The binder covers a surface of a HicA family toxin, from a type II toxin-antitoxin system of the Parcubacteria group, where several loops meet the ends of helices. The site offers exposed backbone, two aspartates and small nonpolar patches built around prolines. The binder is a nanobody (VHH), and residues are numbered sequentially along each chain, without an antibody numbering scheme.

Target: MPEEDKIQRKELWRSLNNVRQGDWEKAGKRLGLDVFRYYGKGDHYVIRDPAYPDPSDYRGLITTVDKALNKISNQKIFKQILNCGIPEDNIWRALKMLK

Starting design: QVKLEESGGGLVQAGGSLRLSCAASGRIPDIYRMGWFRQTPGKERELVAAISWYNDITHYADSVKGRFTISRDNAKSTVYLQMNSLKPEDTAVYYCAAWRLGDKDLYWGPGTQVTVSS

Predicted starting complex, target first:
């Protein structure tokens, strides 16, 4: 059981190259996080901790989600959300990559 | 649904200590973080401290770092705030809060008054 789960999680980790900006927007909302869109140069989303409702409070910043994403940038985003204390599998479920 | 209940508030002299407790009941497995906010009349609630439910990642407001310590006891579904070196500026109603997965709105306790006299 733990060994089969480890194999599946490795495969999910490799599949992060397929995650797009909109998938992170939806995942952030499903996780109960604040998600804002910033227009202009380098159009991106910002995912924030709802404990810091003031958008200017830098302590609330969890991560940014740029338009141009690859596996490394997606793995960074995932880790930053994980470091908030959100269980790993809840992040996978929020991405619709785990049931 | 989650029910939160604070205890341990009261009146204390500056330099003193208090320990707040927050017991959670109900649908606890969805909680991923708990913490403490405080509010003075005419101001918005401000975060004081938070702790992740599934690991020991903590966060503190700058105004309380080094003086306050948050901890948890998952077996009792309880979060604690140890408040040392209290200042009159710490006088506020202290609210326990919980972050639940899939719910943007925080869950709140009824609050407990902490009054620090000079």
């Amino acid at each position: 059981m733990p060994e089969e789960d480890k194999i599946q999680r490795k495969e999910l980790w490799r599949s992060l190259n397929n995650v797009r900006q909109g998938d992170w927007e939806k995942a952030g909302k499903r996780l109960g996080l604040d998600v804002f869109r910033y227009y202009g140069k380098g159009d991106h989303y910002v995912i924030r901790d709802p404990a810091y409702p003031d958008p200017s409070d830098y302590r609330g910043l969890i991560t940014t989600v740029d338009k141009a994403l690859n596996k490394i940038s997606n793995q960074k985003i995932f880790k930053q959300i994980l470091n908030c204390g959100i269980p790993e599998d809840n992040i996978w479920r929020a991405l619709k990559m785990l049931k | 649904q989650v029910k939160l209940e604070e205890s341990g508030g009261g009146l204390v002299q500056a330099g003193g200590s208090l320990r707040l407790s927050c017991a959670a009941s109900g649908r606890i497995p969805d909680i991923y973080r708990m913490g403490w906010f405080r509010q003075t009349p005419g101001k918005e609630r401000e975060l004081v401290a938070a702790i992740s439910w599934y690991n020991d990642i903590t966060h503190y407001a700058d105004s309380v770092k080094g003086r306050f310590t948050i901890s948890r006891d998952n077996a009792k579904s309880t979060v604690y705030l140890q408040m040392n070196s209290l200042k009159p500026e710490d006088t506020a109603v202290y609210y326990c809060a919980a972050w639940r997965l899939g719910d943007k709105d925080l869950y709140w306790g009824p609050g407990t008054q902490v009054t620090v006299s000079s």

All structures and effects on binding described here are computed, and none is measured.

In the starting design, R33 of CDR1 forms a salt bridge with target D49, and the neighbouring Y32 rests on target I86. CDR2 lies along the target segment from N83 to P87. CDR3 sets W99 against target P50 and A51 and L101 against target N90, while its K104 pairs with target D34. Framework residues F37 and L47 meet target A51 and Y52, respectively. Each trial modifies the working design, meaning the best design up to that point.

Trial 1 combines S52I in CDR2 with L101V in CDR3, and computed binding goes down sharply. Binder S52 hydrogen-bonds to the backbone of target C84, which an isoleucine side chain cannot do, and valine has less reach than leucine toward target N90. Either loss could matter, but the variant cannot be placed reliably on the target, so its contacts are unknown.

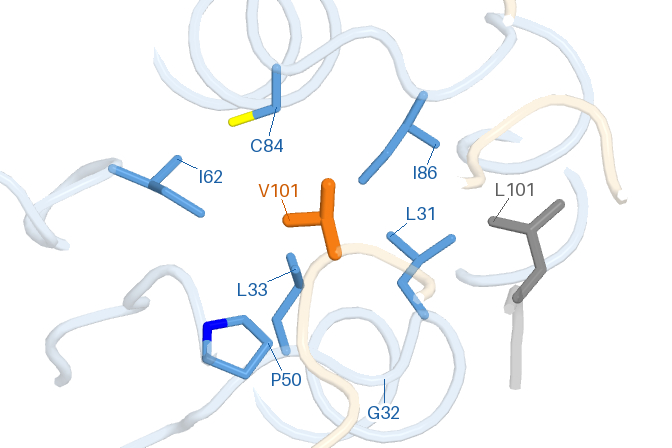
L101V is laid onto the earlier pose near target L31, L33 and I86, with the old side chain gray, the new one orange and target residues blue. Only one of the repeated predictions is pictured each time, with dashes for its possible hydrogen bonds; the text follows the consensus of the predictions, so the two can differ.

Trial 2, Y54W in CDR2, is expected to give a stronger binder. Both rings lie against target P87, and the larger indole plausibly covers the proline better. CDR3 also gains contacts: W99 hydrogen-bonds to target D49, G102 adds a backbone hydrogen bond with target L31, and L106 settles on target P50. The benefit may therefore extend beyond the changed residue. Y54W enters the working design.

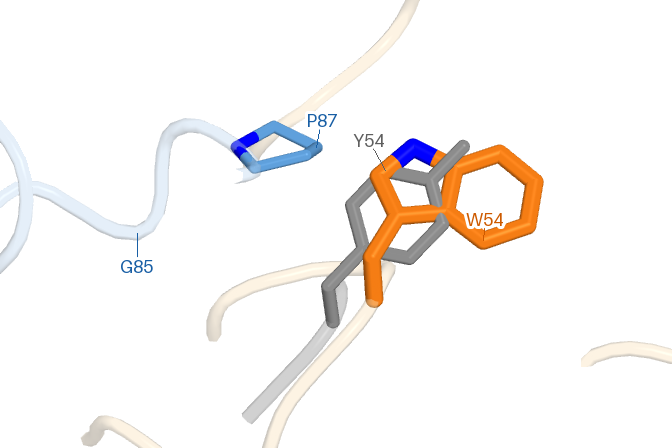
Y54W is shown beside target G85 and P87.

In trial 3, I57F/G102E, computed binding falls a long way. In the working design, I57 of CDR2 contacts target N83, and G102 of CDR3 bonds backbone to backbone with target R30 and L31. The variant has no dependable placement. Such a close backbone approach may need glycine, although the bulkier phenylalanine could also be responsible.

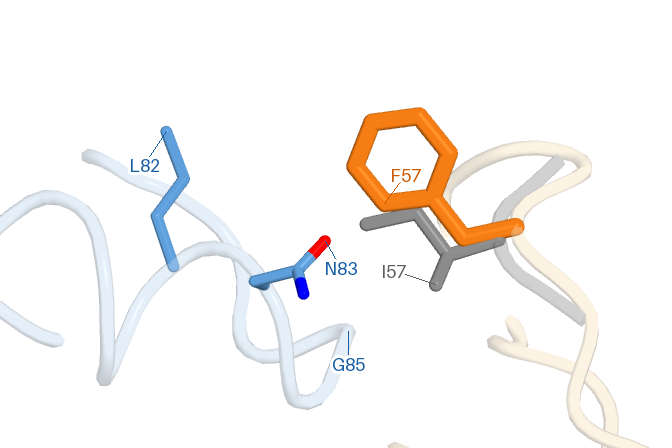
I57F is laid onto the earlier pose next to target L82, N83 and G85.

Trial 4, P29F/R100E, is expected to make a much weaker binder. P29 in CDR1 has no consistent target contact, and R100 in CDR3 only grazes target L31 and G32, yet the modelled complex becomes uncertain. Direct contacts do not explain this. Altered loop shape and the charge reversal are both possible causes.

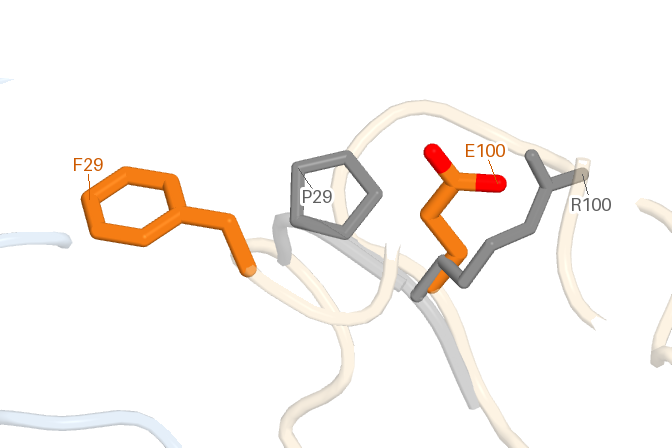
P29F/R100E is laid onto the earlier pose, with no target residue near enough to draw.

With L106R in CDR3, trial 5 sends computed binding steeply down. The leucine sits against target P50, and with arginine no reliable binding arrangement emerges. A long, charged side chain probably suits this small nonpolar patch poorly.

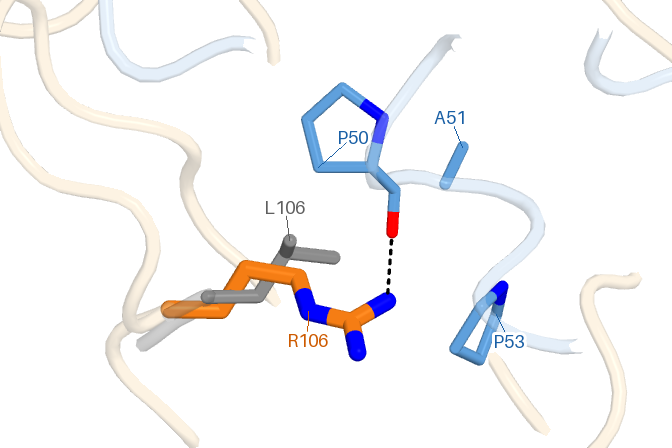
L106R appears with target P50, A51 and P53.

Trial 6 introduces I57V/D103S, and computed binding goes up. In CDR2, the shorter valine keeps only a light contact with target N83, and S52 loses its close fit against target G85. In CDR3, position 103 stays at the margin near target G32, while K104 now lies against target L33 and D34. Removing a negative charge beside the lysine that pairs with target D34 may help, but neither change is tested alone. Both are carried forward.

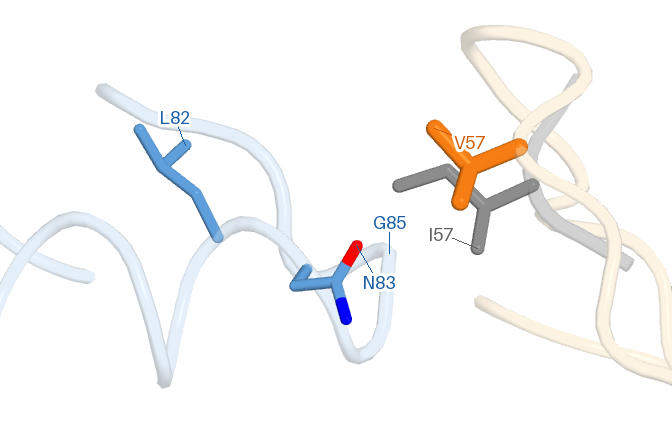
I57V is shown near target L82, N83 and G85.

Trial 7, K104R in CDR3, yields what is expected to be a far weaker binder. Arginine keeps the salt bridge to target D34 but rests on target G32, whereas lysine lies along target L33 and D34. Elsewhere, binder S52 gains a hydrogen bond to the backbone of target C84, and binder L101 reaches target I86. These contacts do not readily account for so large a drop.

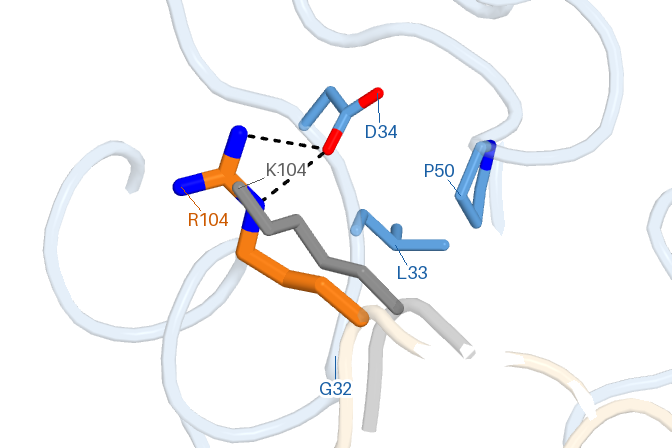
K104R is shown among target G32, L33, D34 and P50.

For R33S in CDR1, trial 8, computed binding goes down heavily. Serine has neither the length nor the charge to replace the arginine's salt bridge with target D49, and the variant finds no well-defined position on the target. This suggests that the charge pair helps anchor the interface.

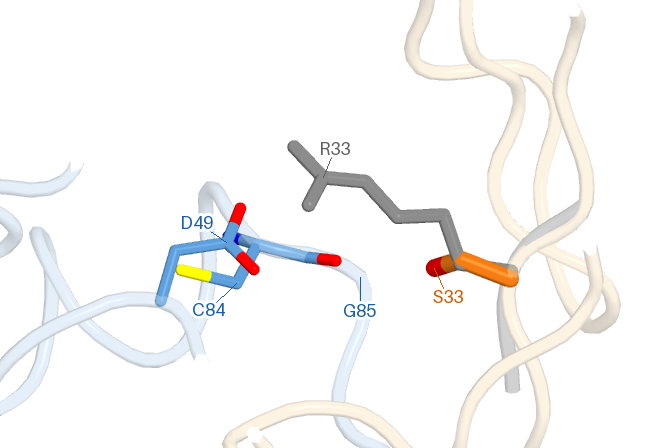
R33S is laid onto the earlier pose beside target D49, C84 and G85.

Trial 9 places S52N/H59Y in CDR2, and a much weaker binder is expected. At this stage binder S52 only brushes target C84 and G85, and binder H59 has no persistent partner, so lost contacts say little about why the variant's placement is unreliable. Both replacements are larger and may crowd the target loop or disturb CDR2 itself.

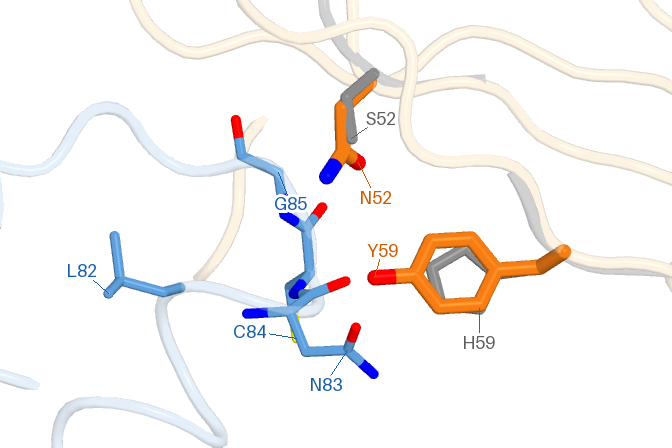
S52N/H59Y is laid onto the earlier pose along target L82 to G85.

Trial 10 tests Y32S/R100M, and computed binding drops markedly. Y32 in CDR1 covers target G85 and I86, whereas R100 in CDR3 hardly reaches target L31. No trustworthy complex is predicted for the variant. Losing the aromatic ring is a plausible cause, but it cannot be separated from losing the arginine.

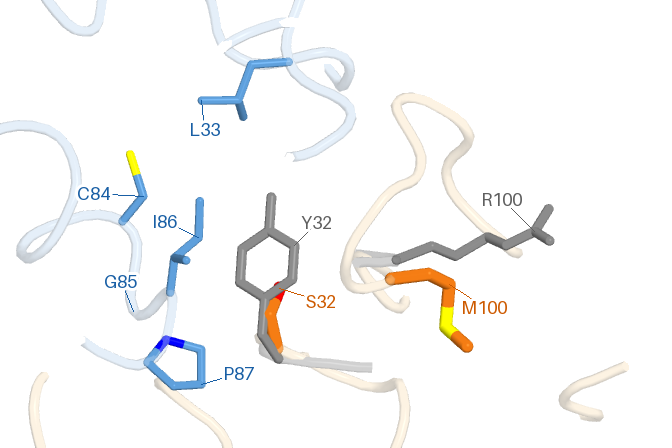
Y32S/R100M is laid onto the earlier pose near target L33, G85 and I86.

The variant in trial 11, Y32F/S103R, is expected to be a far weaker binder. Phenylalanine retains the ring that meets target G85 and I86 but lacks the hydroxyl, and arginine adds bulk and charge where the serine skims target L31 and G32. The resulting pose is too uncertain to show which matters.

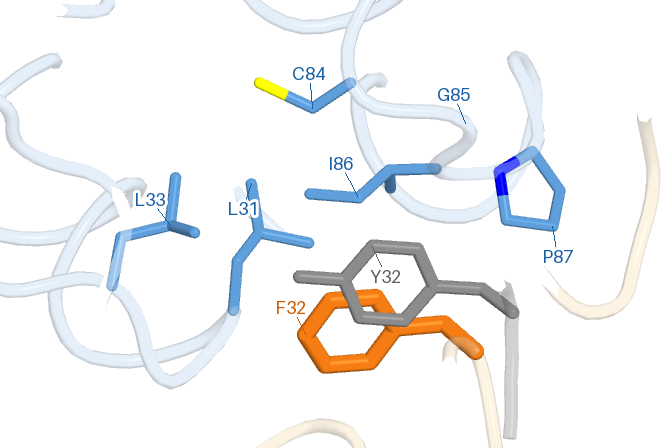
Y32F is shown with target residues including C84, G85 and I86.

Trial 12 pairs the changes R33K/K104R, and computed binding rises. Binder K33 keeps the salt bridge with target D49 and adds a hydrogen bond to the backbone of target C84. Binder R104 pairs with target D34 and now leans on target P50. In CDR2, S52 and V57 close in on target G85 and N83, respectively.

This variant differs from that of trial 7 only by R33K, so lysine at binder position 33 turns a large predicted loss into a gain when R104 is present. Perhaps the shorter side chain lets the binder seat differently. R33K is not tested with K104, and both changes join the working design.

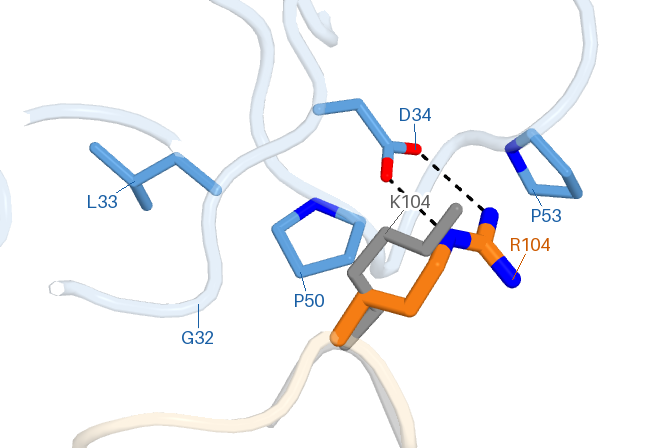
K104R appears beside target D34, P50 and their neighbours.

Trial 13, N55Y/V57Y in CDR2, leaves computed binding about the same. Binder Y55 makes firmer contact with target G85 than the asparagine does, while binder Y57 holds target N83 more loosely than the valine. Binder Y32 gains contact with target C84, but binder K33 loses its hydrogen bond there and binder S52 eases away from target G85. Gains and losses may cancel, and neither change is kept.

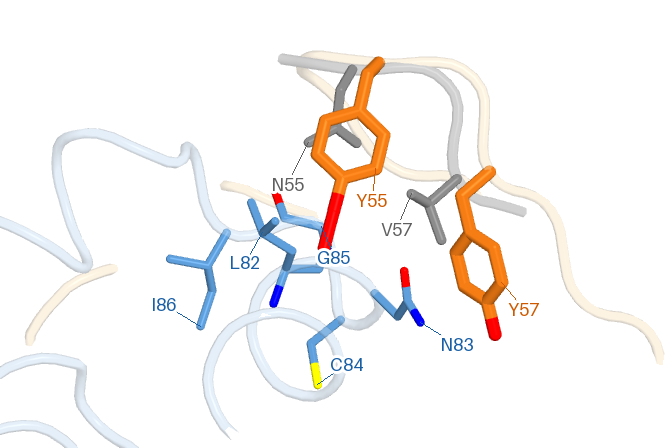
N55Y/V57Y is shown along target L82 to I86.

In trial 14, R104Y in CDR3 takes computed binding far down. Tyrosine lies against target G32 and L33, giving up the salt bridge with target D34 and the contact with target P50. The binder shifts: its S52 gains a hydrogen bond to the backbone of target C84 as its K33 loses one, and CDR2 loosens at target N83 and G85. An aromatic contact appears to be a poor substitute for the charge pair.

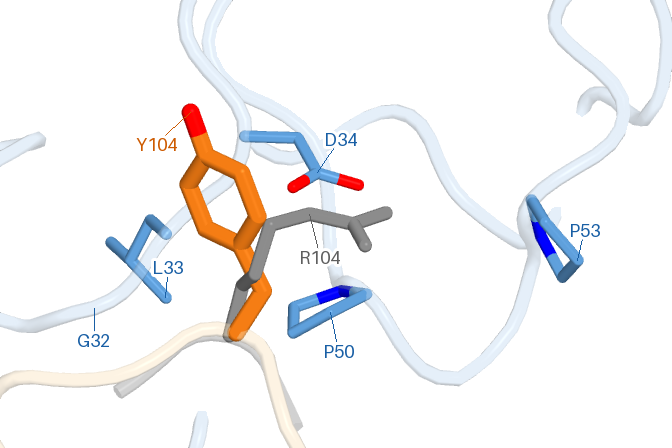
R104Y is shown with target G32, L33, D34 and P50.

Trial 15, K33R/R104P, is expected to produce a much weaker binder. Binder R33 still pairs with target D49 but lacks the hydrogen bond to target C84. Proline forms no salt bridge and makes only glancing contact with target G32, D34 and P50, although binder W99 gains contact with that P50. K33R alone would recreate the variant of trial 7, so the drop cannot be assigned simply to proline.

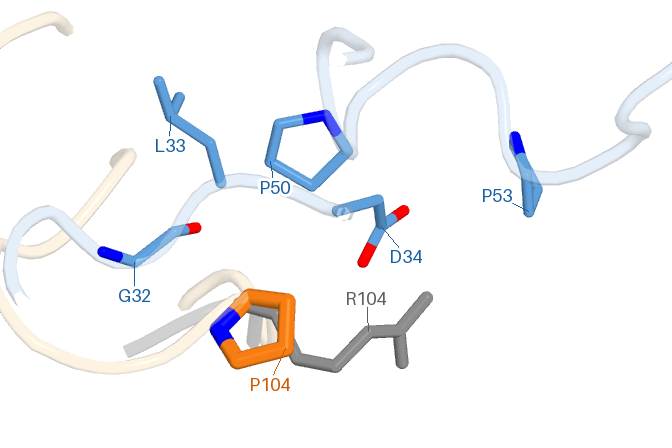
R104P is shown near target G32, D34 and P50.

Trial 16 puts G102L/L106R into CDR3, and computed binding goes down sharply. The glycine shares a backbone hydrogen bond with target L31, the original leucine covers target P50 and A51, and the variant cannot be positioned with confidence. L106R is already damaging alone in trial 5, so this result says little about G102L itself.

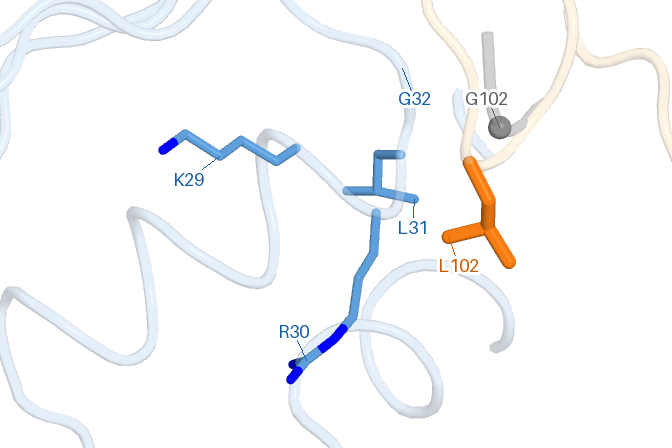
G102L appears beside target K29, R30, L31 and G32.

With L106I in CDR3, the design in trial 17 is expected to be a far weaker binder. Isoleucine fails to maintain the leucine's contacts with target P50 and A51, and binder R104 also loses its hold on that proline. The two side chains are alike in size and hydrophobicity, so shape is the likely issue: branching closer to the backbone may keep isoleucine from reaching the patch.

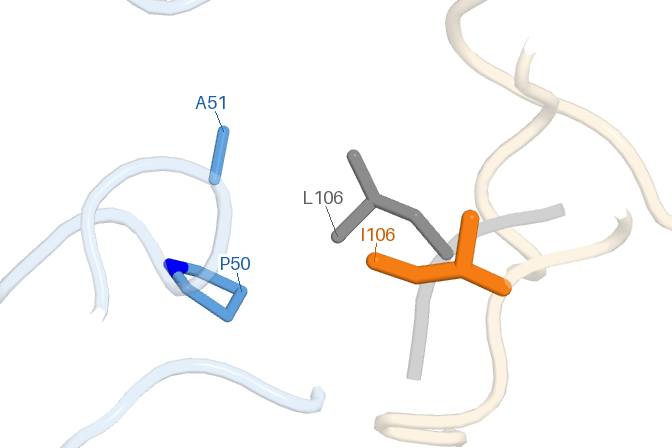
L106I is shown next to target P50 and A51.

Trial 18 brings N55H/H59L into CDR2, with computed binding essentially unchanged. Binder H55 turns faint contacts with target L82, G85 and I86 into close ones and hydrogen-bonds to the G85 backbone, while binder Y32 gains target C84. However, binder L59 gives up the histidine's hydrogen bond to the backbone of target N83, and binder S52 and R104 loosen from target G85 and P50. This looks like an even exchange, and the working design stays as it is.

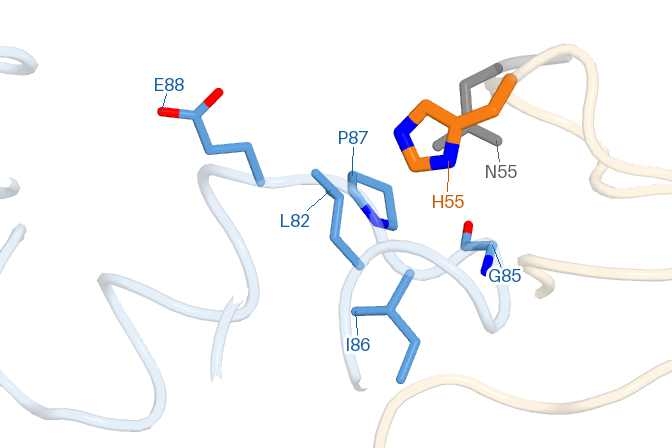
N55H is shown among target L82, G85, I86 and P87.

In trial 19, W54V/L101F, computed binding goes down. V54 in CDR2 still meets target P87, and F101 in CDR3 reaches that proline while keeping the leucine's contact with target N90. Binder S52 gains a hydrogen bond to the backbone of target G85, and binder R104 loses target P50. Valine may cover target P87 less well than tryptophan, in line with trial 2, but the two changes are not separated. Neither is kept.

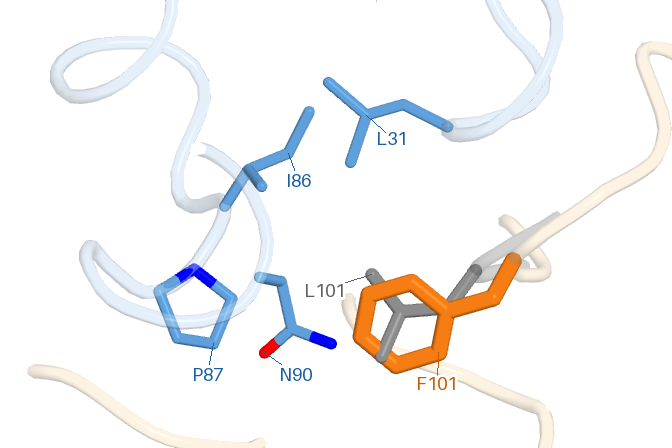
L101F is shown with target L31, I86, P87 and N90.

The best design overall is that of trial 12, which carries R33K/Y54W/I57V/D103S/K104R. It is expected to be a much stronger binder than the starting design, and its interface is predicted with confidence.

Final design: QVKLEESGGGLVQAGGSLRLSCAASGRIPDIYKMGWFRQTPGKERELVAAISWWNDVTHYADSVKGRFTISRDNAKSTVYLQMNSLKPEDTAVYYCAAWRLGSRDLYWGPGTQVTVSS

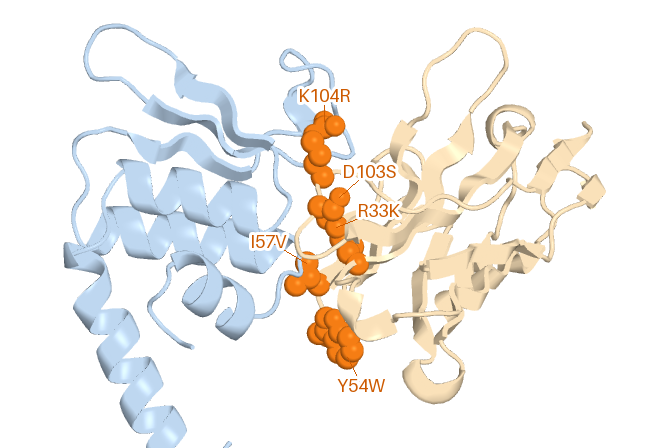
The whole final complex is shown with the target pale blue, the binder pale orange and the side chains that differ from the start as orange spheres.

The predictions favor a binder that meets both target aspartates with positive charges, position 33 facing target D49 and position 104 facing target D34. The two are best chosen together: K33 with R104 is the best combination tried, whereas arginine at both does poorly. On the nonpolar patches, they favor tryptophan at binder position 54 against target P87, and specifically leucine at 106 against target P50 and A51.

Around these, the modelled interface uses binder Y32 on target I86, F37 on target A51, W99 on target D49 and A51, L101 on target N90, and G102 against the backbone of target L31. Keeping them is the cautious choice, although none is tested alone. The smaller binder residues V57 and S103 are favored as a pair, and positions 55, 57 and 59 accept some paired changes without predicted gain.

The predictions argue against removing either positive charge, and against arginine or isoleucine at binder position 106. Added bulk at binder positions 52 and 102 and replacement of R100 also deserve caution, though that evidence comes only from combined changes.